# Refining a minibinder against D-alanine--poly(phosphoribitol) ligase subunit 2

The starting design is a 66-residue minibinder that rests two helices against its target, D-alanine--poly(phosphoribitol) ligase subunit 2 from Solirubrobacterales.

Target sequence: MSGPQALEPIVGDLIREAIQVDVPAVDTDLIETGLLDSLALVTLITELEREFGFQLPLDDFDVERFRTVERIAAFVAEHRPEAEGSAA

Starting binder: MSIRRRRLELLKKTYRQLAEAPRTRRMYREGKRREKRRIREFLGDPELVEELEEFFEELDEELENQ

Backbone model:
């Protein structure tokens, strides 16, 4: 419920808002289907950083992590600041 | 690192990975030509655009020498 899967609708909404793409399923391959071009992928990454308040480590960059909404959500869950850990 | 420098570094890493995989190499070649104006606007700095174009030339040489 509160794991990475909870982020999937939020990620889908961000993709729709930032690059005007409506993704049909959380496991749709965004690269193989041609829904993302190269610049759209980088644009999406910068919007994820802004929305979720993290900065992607460039040493850990791998386009395979952004192929699907499922993978993006898992990536965000791994890298975003933990709100519940912030005691406030 | 500045915001525009970070955008350049993300573009470099993205394009390199697309170019190195055979299944996405066409996306790399067509994308760098087709996306040129939008990339210029995204970076917002002609010197960073020039750096990216030099990166493409070097990458194309690497691919040709494989």
């Amino acid at each position: 419920m509160s794991g990475p899967q909870a982020l999937e609708p939020i990620v889908g909404d961000l993709i729709r808002e930032a690059i005007q793409v409506d993704v049909p399923a959380v496991d749709t391959d965004l690269i193989e289907t041609g829904l993302l071009d190269s610049l759209a992928l980088v644009t999406l990454i910068t919007e994820l950083e802004r929305e979720f308040g993290f900065q992607l480590p460039l040493d850990d960059f791998d386009v395979e992590r952004f192929r699907t909404v499922e993978r993006i959500a898992a990536f965000v869950a791994e890298h975003r600041p933990e709100a519940e850990g912030s005691a406030a | 690192m500045s915001i525009r420098r970070r955008r350049l570094e993300l573009l470099k890493k993205t394009y390199r990975q697309l170019a190195e995989a055979p299944r996405t190499r066409r996306m790399y070649r067509e994308g760098k030509r087709r996306e040129k104006r939008r990339i210029r606007e995204f970076l917002g700095d002609p010197e960073l655009v020039e750096e990216l174009e030099e990166f493409f030339e070097e990458l194309d040489e690497e691919l040709e020498n494989q």

On binder helix 1, Leu10, Leu11 and Thr14 cover a hydrophobic patch that includes target Val42, Leu58 and Phe61. On either side, Arg6 pairs with target Glu49, and Gln17 hydrogen-bonds to the backbone of target Phe61 and Val63. Helix 2 sets Glu35, Arg38 and Phe42 around target Asp37, Ser38 and Leu39.

All structures and outcomes here are computed predictions, not laboratory measurements. Each step mutates the parent sequence, meaning the best design so far. Residues are the binder's unless marked as the target's.

## Step 1: Glu9Val/Met27Phe

Q: How does Glu9Val/Met27Phe compare with the starting design?

A: It is superior by the score and becomes the parent sequence. Val9 lies against target Leu58, as glutamate did. Met27 touched target Asp37, whereas Phe27 meets target Ile31 and Glu32. The ring may find a better hydrophobic partner there, though either mutation could account for the gain.

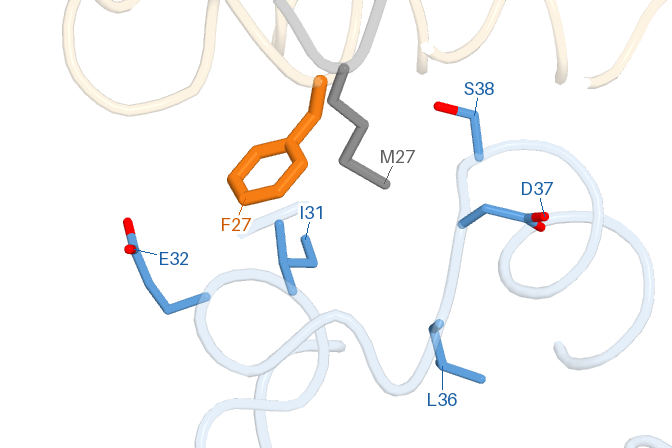
Met27Phe near target Ile31, Glu32 and Asp37, with the old side chain gray, the new one orange and target residues blue. Here and below, any dashes link polar atoms that lie close in one sampled model; only those that persist from model to model count as bonds in the text.

## Step 2: Glu35Leu/Phe42Ile

Q: What does Glu35Leu/Phe42Ile do on helix 2?

A: The result is far inferior by the score. Leucine cannot make the hydrogen bonds that Glu35 formed with the backbone of target Ser38 and Leu39. The smaller Ile42 keeps target Leu39 but loses target Val42, and Arg38's salt bridge to target Asp37 also goes.

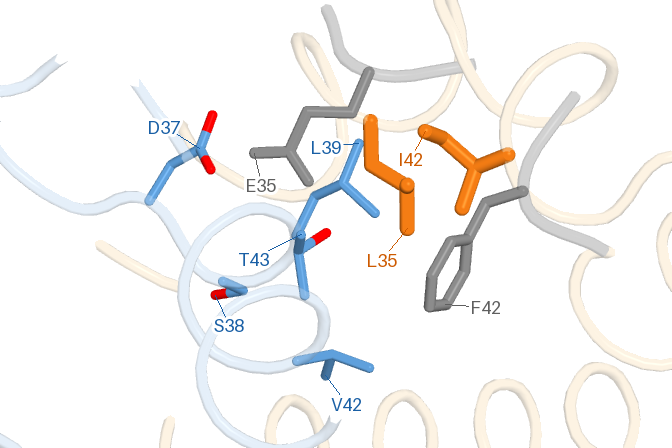
Glu35Leu/Phe42Ile beside target Asp37, Ser38, Leu39 and Val42.

## Step 3: Arg6Ala/Glu35Lys

Q: How does Arg6Ala/Glu35Lys fare?

A: By the score, it is far inferior. Ala6 gives up both the salt bridge to target Glu49 and a hydrogen bond to the backbone of target Leu56. Lys35 pairs with target Asp37, but Arg38 stops doing so, suggesting little net benefit from the new charge.

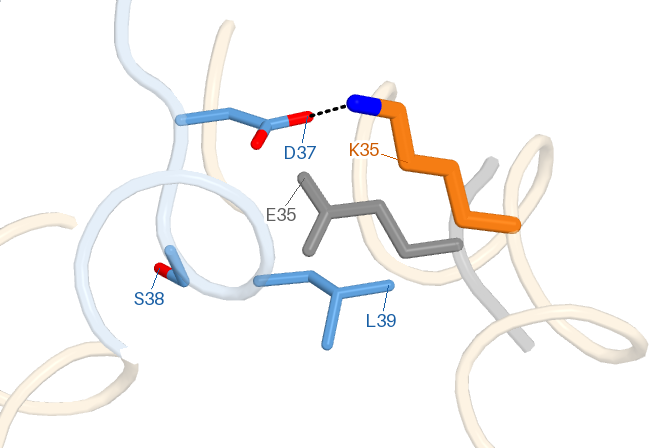
Glu35Lys with target Asp37, Ser38 and Leu39.

## Step 4: Arg6Gly/Gln17Val

Q: What follows from Arg6Gly/Gln17Val on helix 1?

A: This pair is far inferior by the score. The binder cannot be placed reliably, so its new contacts are unknown. Neither replacement has a side chain that can hydrogen-bond to the target backbone, and glycine may also loosen the helix.

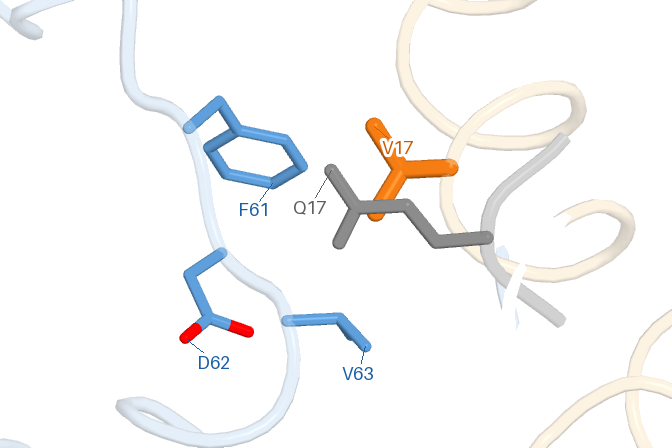
Gln17Val with target Phe61, Asp62 and Val63.

## Step 5: Arg7Tyr/Leu11Asp

Q: Where does Arg7Tyr/Leu11Asp land?

A: It proves far inferior by the score, and its placement is uncertain. Arg7 only grazed target Val42, while Leu11 nestled against target Leu39 and Val42. Burying a charged aspartate among those nonpolar groups is plausibly costly.

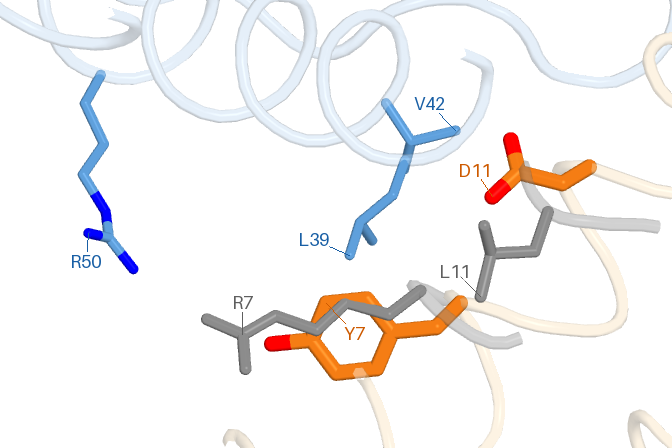
Arg7Tyr/Leu11Asp laid onto the parent sequence's pose, near target Leu39, Val42 and Arg50.

## Step 6: Arg6His/Gln17Met

Q: What is the effect of Arg6His/Gln17Met?

A: The variant is far inferior by the score. His6 hydrogen-bonds to target Glu49, but lacks the salt bridge and the bond to target Leu56. Met17 touches target Val63 without glutamine's backbone hydrogen bonds. Contact alone seems a poor substitute for these polar links.

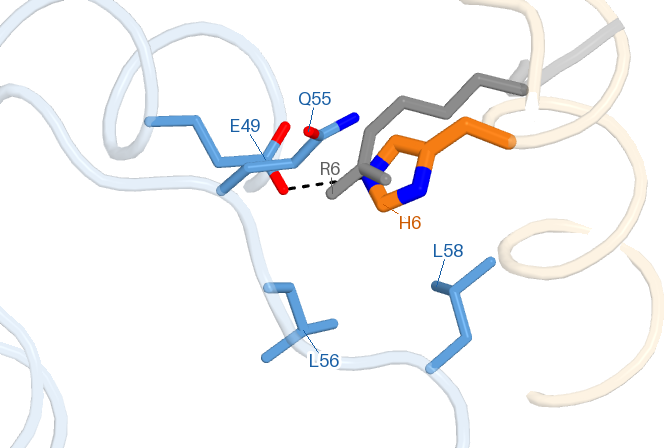
Arg6His among target Glu49, Leu56 and Leu58.

## Step 7: Arg6Asn/Glu35Arg

Q: How does Arg6Asn/Glu35Arg compare with the parent sequence?

A: It comes out far inferior by the score. Arg35 forms a salt bridge with target Asp37, but loses glutamate's backbone hydrogen bonds. Short, neutral Asn6 no longer engages target Glu49 and merely brushes target Leu58.

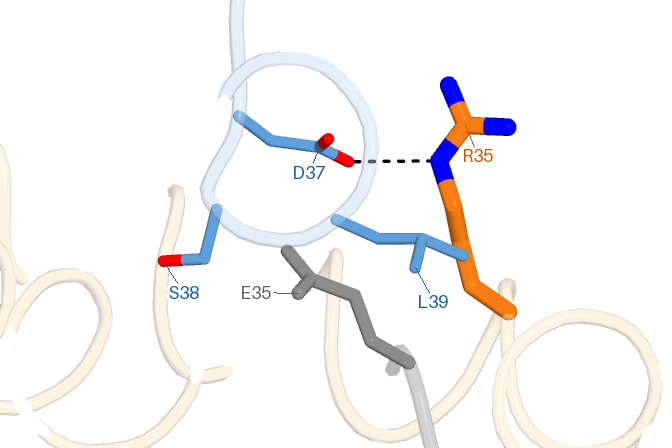
Glu35Arg beside target Asp37, Ser38 and Leu39.

## Step 8: Arg6Leu/Arg38Trp

Q: What happens with Arg6Leu/Arg38Trp?

A: By the score the design is far inferior, and no dependable arrangement emerges. The arginines paired with target Glu49 and Asp37, respectively, so these uncharged replacements probably remove an anchor from each helix.

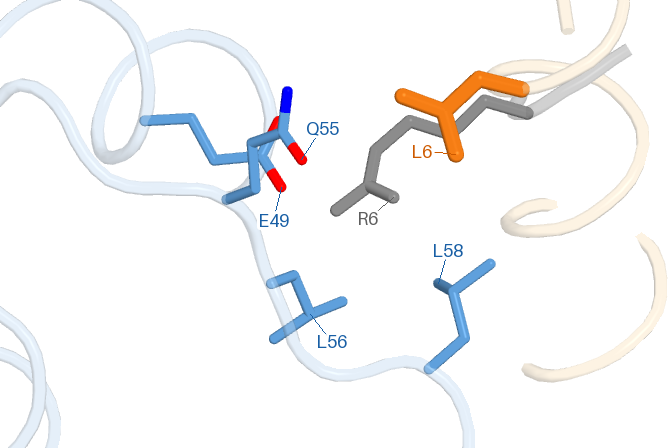
Arg6Leu with target Glu49, Leu56 and Leu58.

## Step 9: Gln17Thr/Arg23Ser

Q: How does Gln17Thr/Arg23Ser turn out?

A: It is far inferior by the score. Thr17 still touches target Val63, but appears too short to reach the backbone as glutamine did. In the loop, Ser23 loses only a glancing contact with target Glu32. That points toward position 17, without isolating it.

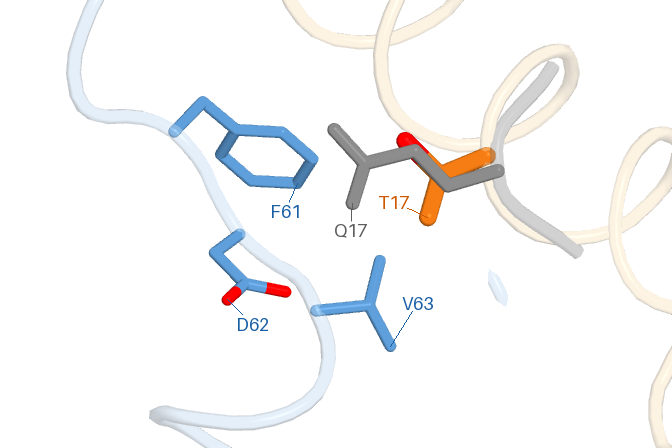
Gln17Thr near target Phe61, Asp62 and Val63.

## Step 10: Tyr15Ile/Glu35Lys

Q: What comes of Tyr15Ile/Glu35Lys?

A: The pair is inferior by the score. Ile15 scarcely reaches target Ser38, where tyrosine rested, and Lys35 trades backbone hydrogen bonds for a salt bridge to target Asp37. The drop is smaller than in step 3, which shares Glu35Lys, suggesting that Arg6Ala costs more than Tyr15Ile.

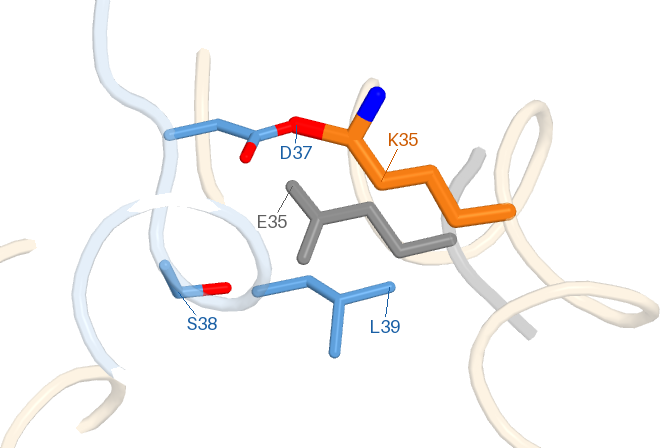
Glu35Lys next to target Asp37, Ser38 and Leu39.

## Step 11: Tyr15Asp/Thr24Ser

Q: Does Tyr15Asp/Thr24Ser help or hurt?

A: By the score, it is inferior. Asp15 hydrogen-bonds to target Ser38, perhaps too little to repay the loss of the aromatic ring. Loop position 24 stays marginal to the interface, while Phe27 loses its contact with target Ile31.

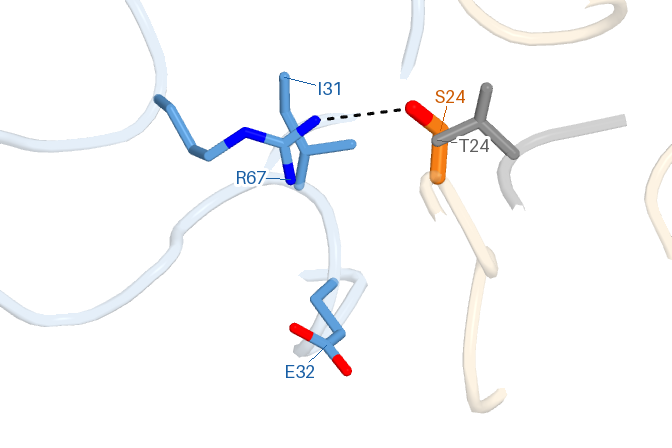
Thr24Ser with target Ile31, Glu32 and Arg67.

## Step 12: Thr14Ala/Gly31Met

Q: How does Thr14Ala/Gly31Met fare?

A: This design is superior by the score, and both mutations carry forward. Ala14 keeps target Phe61 but releases target Ser38 and Val63. Where glycine made no lasting contact, Met31 lies against target Asp37 and Ser38. Tyr15 also gains a hydrogen bond to that serine. Trimming one helix while filling out the other may improve the fit.

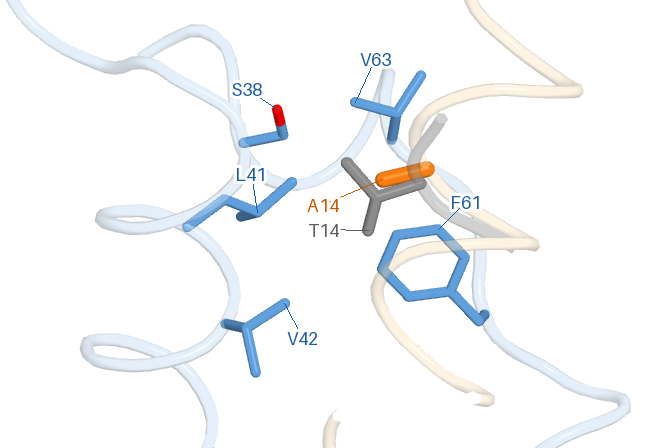
Thr14Ala among target Ser38, Phe61 and Val63.

## Step 13: Met31Lys/Glu35Leu

Q: What does Met31Lys/Glu35Leu do?

A: It is inferior by the score to the new parent sequence. Lys31 loses methionine's contacts and forms no steady pair with target Asp37, despite the opposite charge. Leu35 touches that aspartate but forfeits the hydrogen bonds to target Ser38 and Leu39.

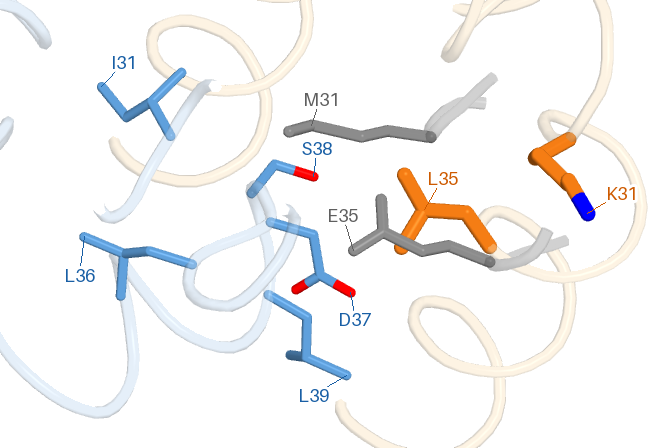
Met31Lys/Glu35Leu beside target Asp37, Ser38 and Leu39.

## Step 14: Arg6Asp/Ala14Val

Q: Where does Arg6Asp/Ala14Val leave the design?

A: It ends up far inferior by the score. Val14 adds contacts with target Ser38 and Leu41, but Asp6 loses arginine's salt bridge and backbone hydrogen bond. Its negative charge may also repel target Glu49.

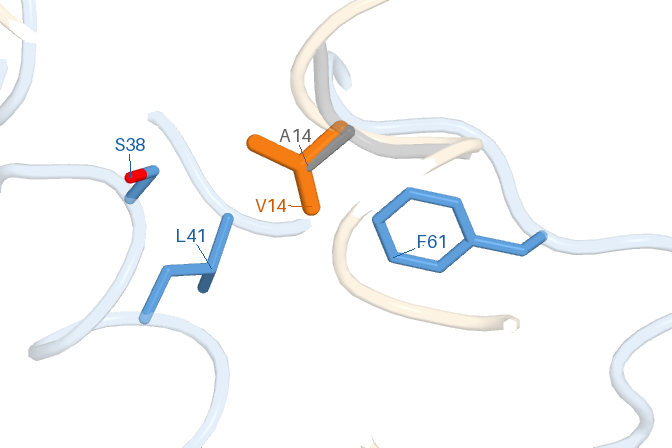
Ala14Val with target Ser38, Leu41 and Phe61.

## Step 15: Val9Glu/Glu35Asn

Q: What is the effect of Val9Glu/Glu35Asn?

A: Superior by the score, this variant becomes the parent sequence. Position 9 returns to glutamate, still against target Leu58. Asn35 loses the backbone hydrogen bonds, yet keeps a hydrogen bond to target Ser38 and contact with target Leu39. Staying polar while shedding a negative charge beside target Asp37 may help, although the two mutations are not tested apart.

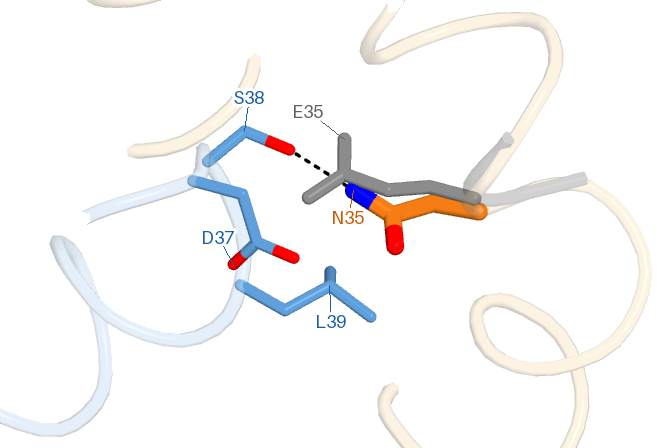
Glu35Asn near target Asp37, Ser38 and Leu39.

## Step 16: Arg6Met/Arg38Leu

Q: How does Arg6Met/Arg38Leu turn out?

A: It is far inferior by the score, with no trustworthy placement on the target. As in step 8, the likely reason is that nonpolar side chains cannot supply the salt bridges to target Glu49 and Asp37.

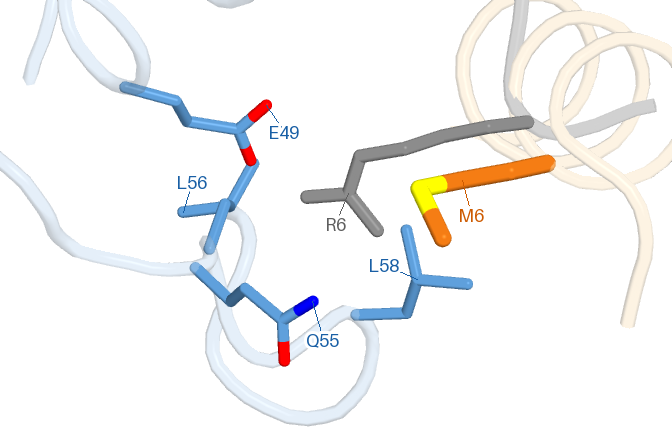
Arg6Met with target Glu49, Gln55 and Leu56.

## The final design

The best design comes from step 15 and is far superior by the score to the start. It carries Thr14Ala/Met27Phe/Gly31Met/Glu35Asn, and its interface is predicted with confidence.

Final binder: MSIRRRRLELLKKAYRQLAEAPRTRRFYREMKRRNKRRIREFLGDPELVEELEEFFEELDEELENQ

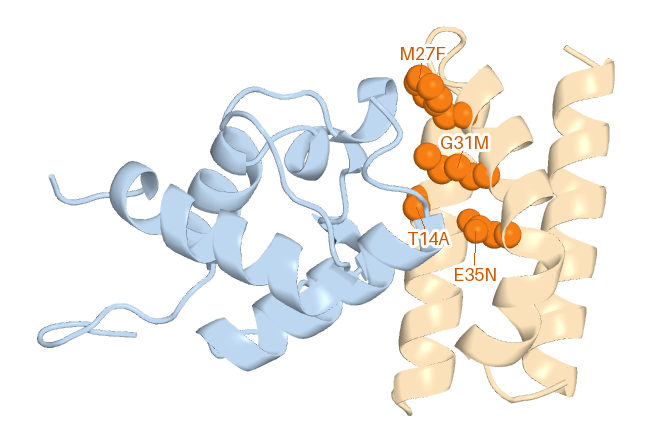
The whole final complex, with the target pale blue, the binder pale orange and side chains that differ from the start as orange spheres.

## What this target wants

The predictions favor a hydrophobic center, with Leu10, Leu11 and Phe42 covering target Leu39, Val42 and Leu58, framed by long polar side chains. Arg6 pairs with target Glu49, Gln17 bonds to the backbone of target Phe61 and Val63, and Arg38 pairs with target Asp37. Every variant replacing one of these three is far inferior by the score, though each carries a second mutation.

The favored combination also has small Ala14 against target Phe61, aromatic Phe27 against target Ile31, and Tyr15, nonpolar Met31 and neutral, polar Asn35 around target Ser38. Position 9 accommodates valine or glutamate.

The predictions argue against removing the anchoring arginines, replacing Gln17 or Tyr15, and putting aspartate at 11 or lysine at 31. At position 35, leucine, lysine and arginine appear only in inferior designs, even when they add a salt bridge.